# Nanobody design against an Acinetobacter HTH lysR-type domain-containing protein

Target sequence: MDRNLQFLAPLNGINEKRLRYFYTVMMFGSMRKAADILNIEQSAMSRQIQLFESELKINLFKRKGRHIIPTEAAYLVLEYFKENKNRENELFDSLT

Starting nanobody (the binder), numbered sequentially like the target: QVQLQESGGGLVMTGGSLRLSCAVSGRTSSRLSPAWFRQAPGKEREFVSGMMAISGTTYSADSVKDRFTISRDKTKNTVYLQMNSLKPEDTAVYYCAAIEGFAEDADDFTSPDAYWGQGTQVTVSS

Folding the sequences together gives this model.
């Protein structure tokens, strides 16, 4: 596909709700705690993470016993989220 | 291949303060969930204080939560335990431990994949 035509694609191909769910898991360190913070069932949180992984065609977490280990992909998505928030803040700062 | 090296132990008077260090090598410390444990002579090893990977959120055993603080210096890739208001019952060998990813509580450190340092002696005299 032409690079110019790729700019016509949706600006954000990442589901922002699922990105926030992923970020919450990264900050609280478990599906259960993240679900509690977001006031949803743990099974719903787990499903949303699985859908996000399918959407991105990557694995974000490994399980070892009852604890989760982020993959390298998870750390990249986390950095994307942080950088995206920083750029958004910079934009809004410039508009004032 | 993660290695943990404790330092900072020694003799201190009751009411005194001491800071333990745990140098982390082989992995960025923010991707680990570190914790401090201690073992007094003739007793089982017990949890002292832990820190979540990424967020750095801390949790501590009730007996020390107002006196001991775990922290991290990302620049030095080092985890600390600041111990204040020390008591004779705090006398123990203190161990640095870590697991990759997130720990939910101290029980996760019974995993065979947990990394452990060699320990440093803390002695609190009357």
């Amino acid at each position: 596909m032409d690079r110019n035509l790729q700019f016509l694609a949706p600006l954000n191909g990442i589901n922002e709700k699922r990105l926030r769910y992923f970020y919450t898991v990264m900050m609280f360190g478990s599906m259960r705690k993240a679900a509690d913070i977001l006031n949803i069932e743990q099974s719903a949180m787990s499903r949303q993470i699985q859908l996000f992984e399918s959407e991105l065609k990557i694995n974000l977490f490994k399980r070892k016993g009852r604890h989760i280990i982020p993959t390298e992909a998870a750390y990249l998505v986390l950095e994307y989220f942080k950088e995206n928030k920083n750029r958004e803040n910079e934009l809004f700062d410039s508009l004032t | 291949q993660v290695q943990l090296q404790e330092s900072g132990g020694g003799l201190v008077m009751t009411g005194g303060s001491l800071r333990l260090s745990c140098a982390v090598s082989g992995r960025t410390s923010s991707r680990l969930s570190p914790a401090w444990f201690r073992q007094a002579p003739g007793k089982e090893r017990e949890f002292v204080s832990g820190m979540m990977a990424i967020s750095g959120t801390t949790y501590s055993a009730d007996s020390v939560k107002d006196r001991f603080t775990i922290s991290r210096d990302k620049t030095k890739n080092t985890v600390y335990l600041q111990m204040n208001s020390l008591k004779p019952e705090d006398t123990a060998v203190y161990y640095c431990a870590a697991i990759e990813g997130f720990a939910e509580d101290a029980d996760d450190f019974t995993s065979p994949d947990a990394y452990w340092g060699q320990g440093t002696q803390v002695t609190v005299s009357s």

All structures and outcomes here were computed, and none was tested experimentally.

## Round 1: I54A and F102Y

Together, I54A and F102Y gave a large predicted loss against the starting design. In CDR2, I54 had packed against target M26, M27, Y75 and L78. In CDR3, F102 had contacted target M26, G29, I68 and P70, with a backbone hydrogen bond to I68. The variant had no reliable pose, perhaps because shrinking one side chain and adding a hydroxyl to the other disturbed this largely hydrophobic packing.

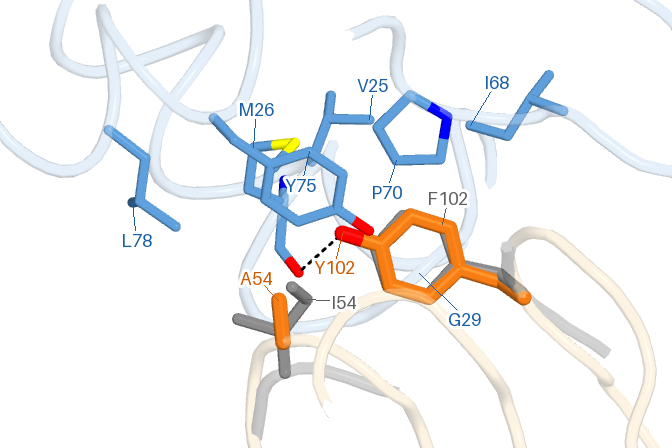
I54A and F102Y near target M26, I68, P70 and Y75, with old side chains gray, new ones orange and target residues blue. Each close-up shows one of several predicted models, with close polar atoms joined by dashes; only those that persist from model to model count as bonds in the text.

## Round 2: R31W and E104Y

The predicted effect of R31W with E104Y was strongly negative. R31 in CDR1 had formed a salt bridge with target E72 and rested on Y75, while E104 in CDR3 had paired with target R32. Neutral aromatics cannot form salt bridges, and their bulk may also explain why no dependable pose emerged.

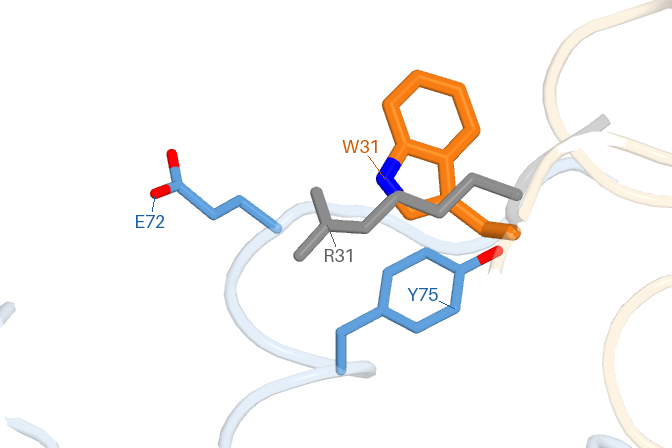
R31W beside target E72 and Y75.

## Round 3: M52F and F102Q

M52F plus F102Q was predicted to be highly deleterious. M52 in CDR2 had only grazed target F28, G29 and K33. The complex could not be modelled confidently. A polar glutamine plausibly suited the hydrophobic site of F102 poorly, though the rigid ring at 52 may have contributed.

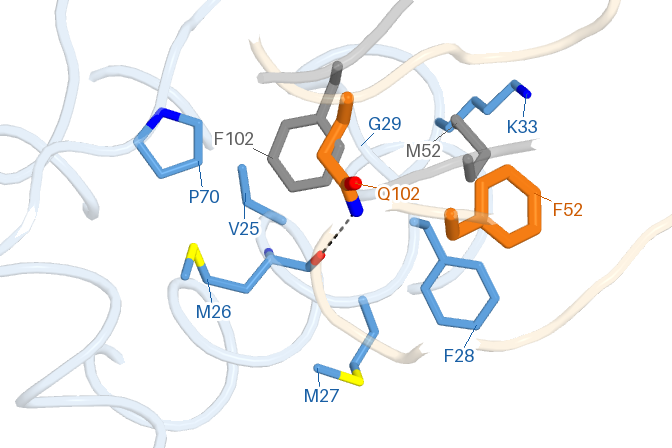
M52F and F102Q among target M26, F28, G29, K33 and P70.

## Round 4: I54K and F102A

Predicted affinity fell sharply with I54K and F102A. Lysine brought a charge to the position that had packed on target M26, M27, Y75 and L78, and alanine removed the ring lying against target I68 and P70. Either could explain the lack of a credible pose.

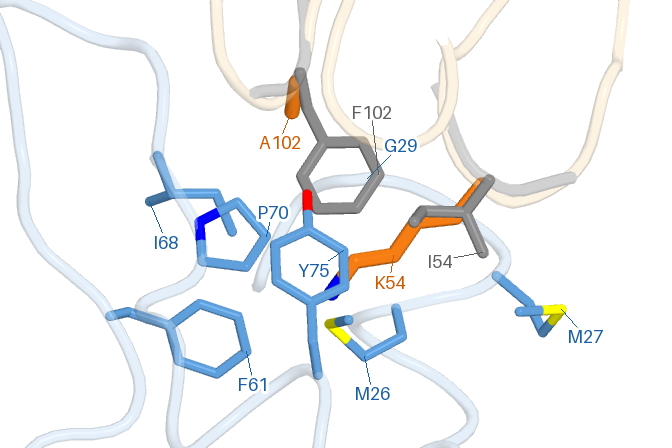
I54K and F102A, laid onto the earlier design's pose, with target M26, M27, I68, P70 and Y75.

## Round 5: R31H

R31H was predicted to be neutral, so the starting design remained the running best. Histidine kept the packing on target Y75 but lost the salt bridge to E72, suggesting that this charge pair was dispensable.

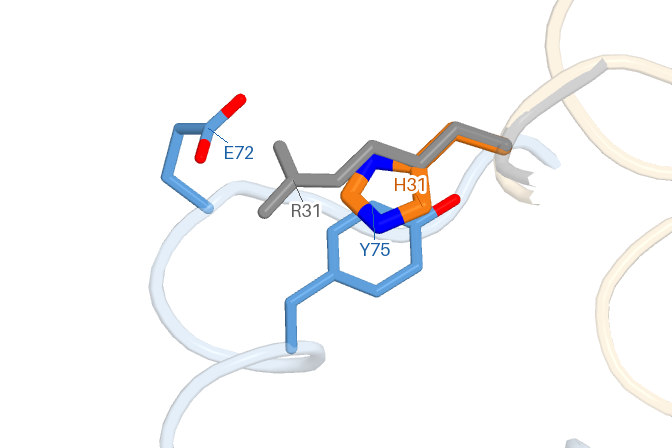
R31H next to target E72 and Y75.

## Round 6: R31H and P112L

R31H combined with P112L produced a predicted gain and became the running best. H31 again lay against target Y75. In CDR3, P112 had made no consistent contact, whereas leucine packed on target H67, although binder D105 lost its salt bridge to target R66. Since R31H alone was neutral, the benefit probably came from leucine's added nonpolar contact.

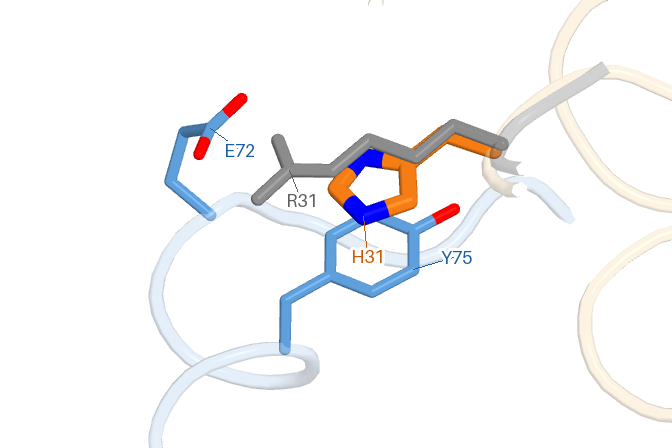
R31H with target E72 and Y75.

## Round 7: E100M and G101I

The variant carrying E100M and G101I was far inferior by the score. In CDR3, E100 had packed on target I69 and made a backbone-mediated hydrogen bond with H67, while G101 skimmed target residues 67–70. No trustworthy pose remained. A branched side chain in place of glycine may have crowded this strand, but neither substitution was isolated.

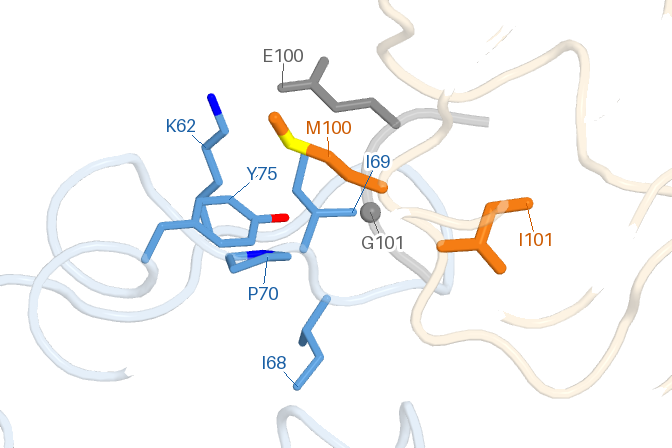
E100M and G101I alongside target K62, I68, I69 and P70.

## Round 8: S55G and E104D

S55G with E104D left predicted affinity essentially unchanged, and neither was kept. In CDR2, glycine gave up most of serine's packing on target M27. E104 had been resting on target S30, and the shorter aspartate formed a salt bridge with K33. Elsewhere, binder D108 gained contact with target H67, E100 lost its contacts, and binder K74 approached the like-charged target K82. These shifts may have cancelled out.

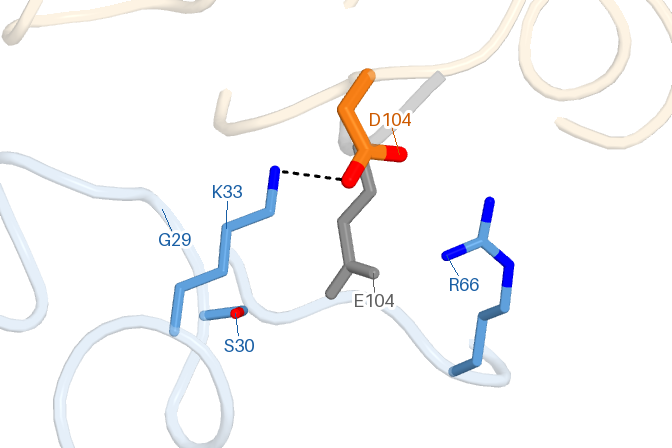
E104D near target S30, K33 and R66.

## Round 9: S55G

On its own, S55G caused a large predicted loss. Contact with target M27 became marginal, and binder E100 lost its hydrogen bond with target H67. Serine may both supply packing and restrain CDR2. By comparison, E104D appeared to have compensated in round 8.

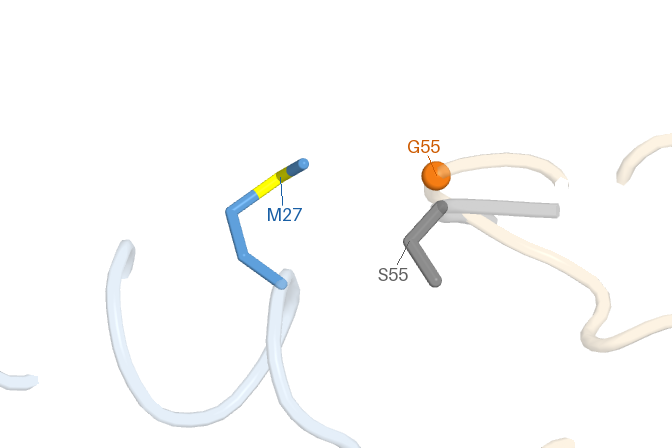
S55G beside target M27.

## Round 10: E100W and L112T

The predicted effect of E100W and L112T was heavily negative. The old side chains had packed on target I69 and H67 respectively, and the variant could not be placed with confidence. Tryptophan may have been too bulky, or threonine too short and polar to replace leucine.

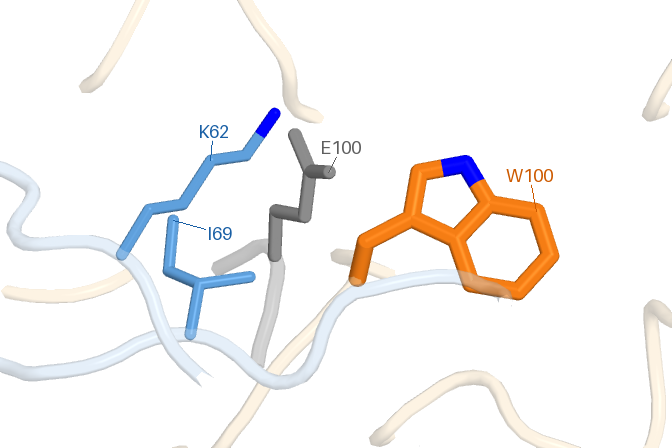
E100W near target K62 and I69.

## Round 11: F102L and L112P

F102L with the reversion L112P was predicted to be very deleterious. L102 retained the packing on target M26, G29, I68 and P70, while its backbone hydrogen bonding shifted from H67 to I68. Binder E104 gained a backbone-mediated hydrogen bond with target K33. Proline, however, lost the contact with target H67. That probably hurt, as round 6 suggested, and leucine may also have filled the site at 102 less well.

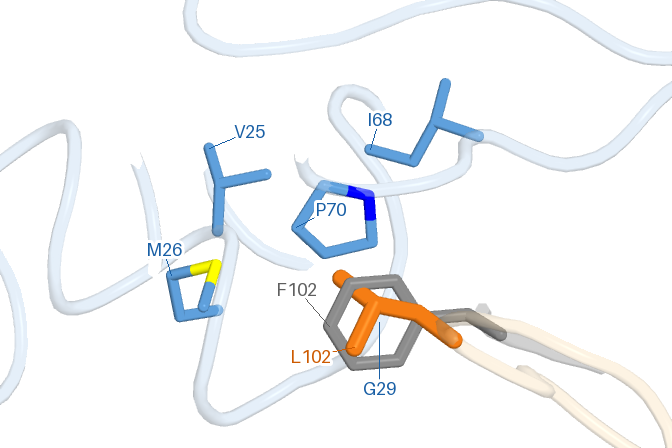
F102L among target V25, M26, G29, I68 and P70.

## Round 12: I54V

Predicted affinity increased with I54V, which joined R31H and P112L in the running best. Isoleucine had by then been packing on target Y75 and L78, whereas valine lay against M26 and M27. Being one carbon smaller but still branched and hydrophobic, it may have let CDR2 settle better against the methionines.

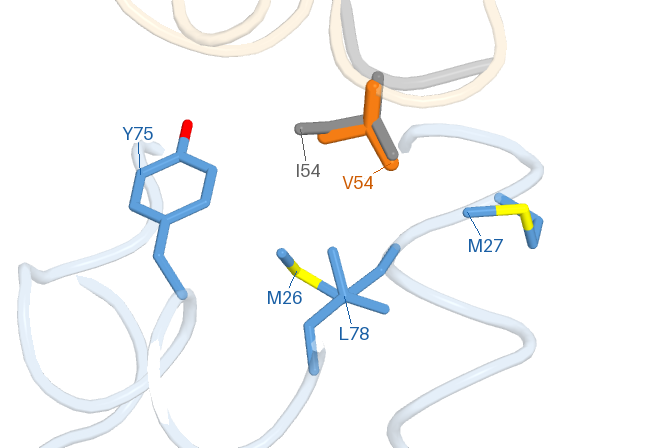
I54V with target M26, M27, Y75 and L78.

## Round 13: E100R

E100R brought a steep predicted loss. Arginine hardly reached target I69, and the hydrogen bond with H67 disappeared, although binder V54 gained packing on target L78. The reversed charge may have been unfavorable near target K62.

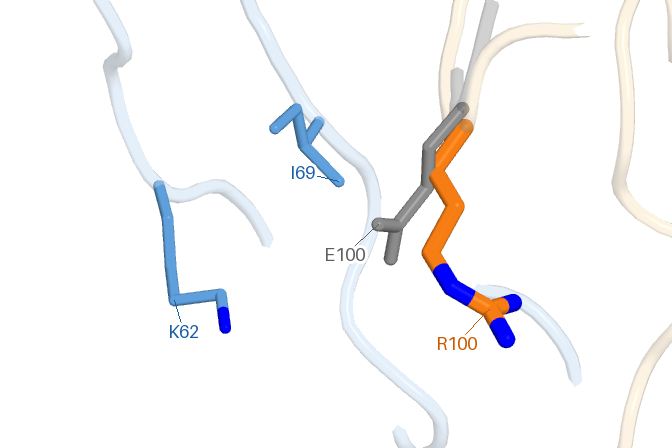
E100R beside target K62 and I69.

## Round 14: I99L and E100G

By the score, I99L with E100G was much inferior to the running best. Position 99 in CDR3 only brushed target H67 with either side chain. G100 lost the hydrogen bond with that histidine and most contact with target I69, while binder F102 regained its backbone bond to target I68. Losing glutamate seemed the likelier cause, though the pair was not separated.

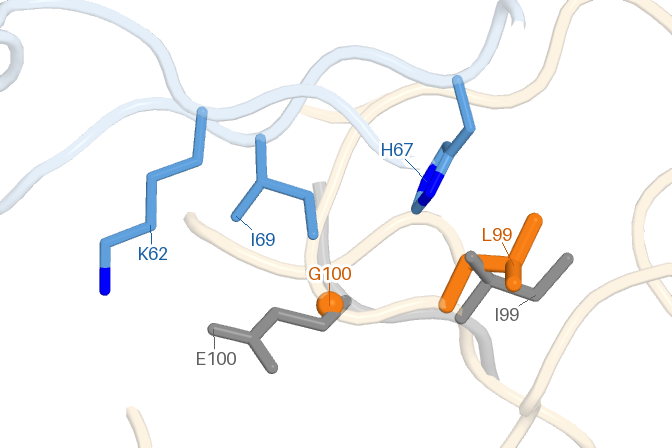
I99L and E100G near target K62, H67 and I69.

## Round 15: A53E

A53E was predicted to be strongly deleterious. In CDR2, alanine had scarcely touched target M26, and glutamate packed on target Y75. The added contact did not explain the loss, but placing a carboxylate against a mostly nonpolar surface may have been costly.

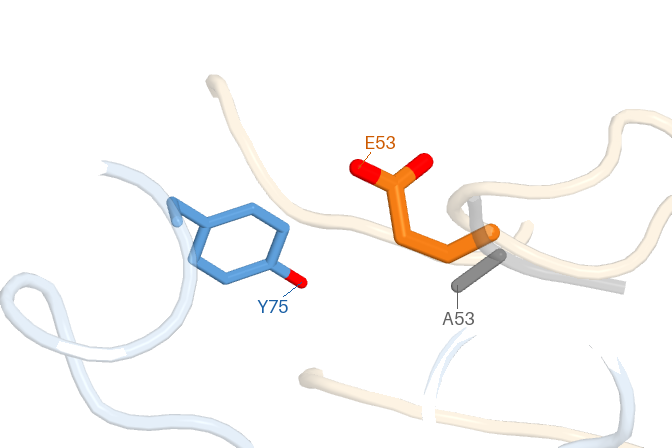
A53E next to target Y75.

## Round 16: A53V and S111E

A53V together with S111E was predicted to be beneficial, and both entered the running best. V53 packed on target Y75 without bringing a charge. In CDR3, S111 had been at the fringe of target R66, whereas glutamate formed a salt bridge with it and a hydrogen bond to H67.

Binder R27 and H31 also gained a salt bridge and a hydrogen bond, respectively, to target E72, and V54 picked up target L78. Binder S55 lost a hydrogen bond to the target M27 backbone, and E100 lost its hold on target H67 and I69. Neither substitution could be credited alone.

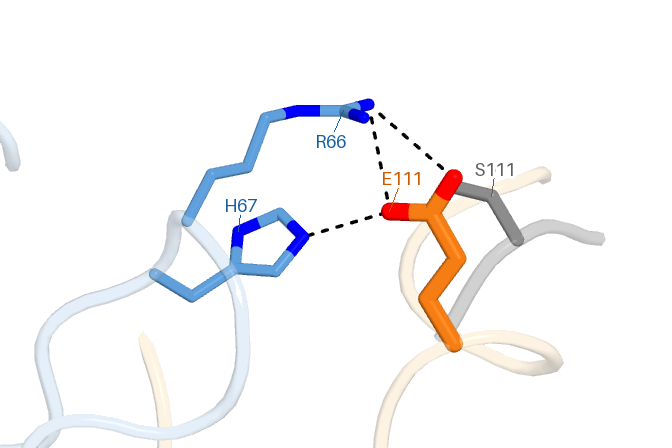
S111E with target R66 and H67.

## Round 17: H31L

Predicted affinity decreased substantially with H31L. Leucine preserved the packing on target Y75 but could not replace histidine's hydrogen bond to E72. Both tolerated residues, arginine and histidine, were polar, which suggested that a purely nonpolar side chain fitted poorly beside this acid.

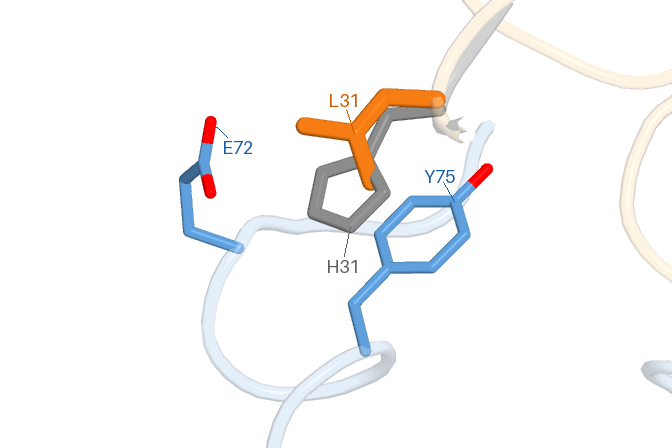
H31L beside target E72 and Y75.

## Round 18: E100R

Retried on the updated running best, E100R again had a large negative predicted effect. E100 had only light contact with target K62, I69, P70 and Y75, yet arginine left no convincing pose. Lost packing could hardly explain this, making charge or bulk the more plausible cause.

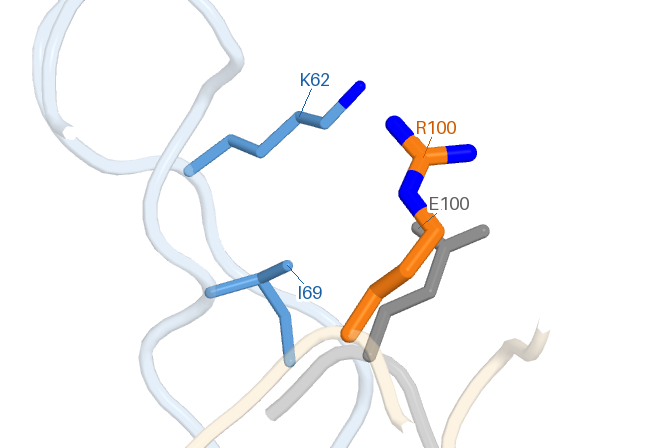
E100R near target K62 and I69.

## Final design

The best design came from round 16 and carried R31H, A53V, I54V, S111E and P112L. It was far superior to the start by the score, with a confidently predicted interface.

Final sequence: QVQLQESGGGLVMTGGSLRLSCAVSGRTSSHLSPAWFRQAPGKEREFVSGMMVVSGTTYSADSVKDRFTISRDKTKNTVYLQMNSLKPEDTAVYYCAAIEGFAEDADDFTELDAYWGQGTQVTVSS

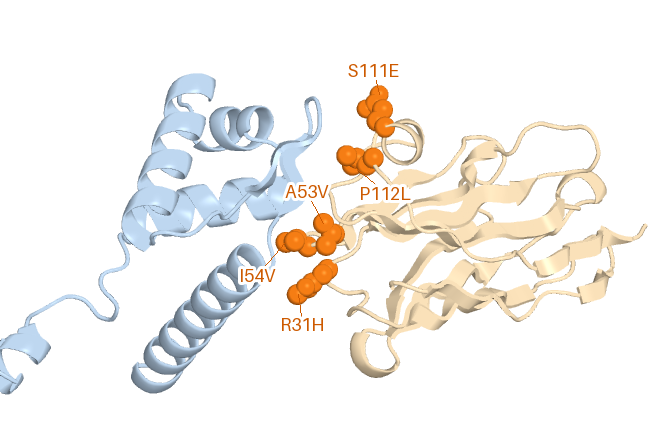
The whole final complex, with the target pale blue, the binder pale orange and side chains that differ from the start as orange spheres.

## What the target wants from a binder

The predictions favored a hydrophobic core. Binder V53 and V54 covered target Y75, M26, M27 and L78, flanked by M52 on target F28 and S55 on target M27. Binder F102 lay against target M26, G29, I68 and P70. Every variant replacing it fared much worse, though each carried a second substitution.

Around that core, the predictions favored complementary polar groups: binder R27 and H31 facing target E72, and the acidic E104, E111 and D113 facing target K33, R66 and K64, respectively. Leucine at binder 112 added useful packing on target H67.

On this evidence, the binder should keep glutamate at 100 and avoid arginine there, along with leucine at 31, glutamate at 53 and an uncompensated glycine at 55.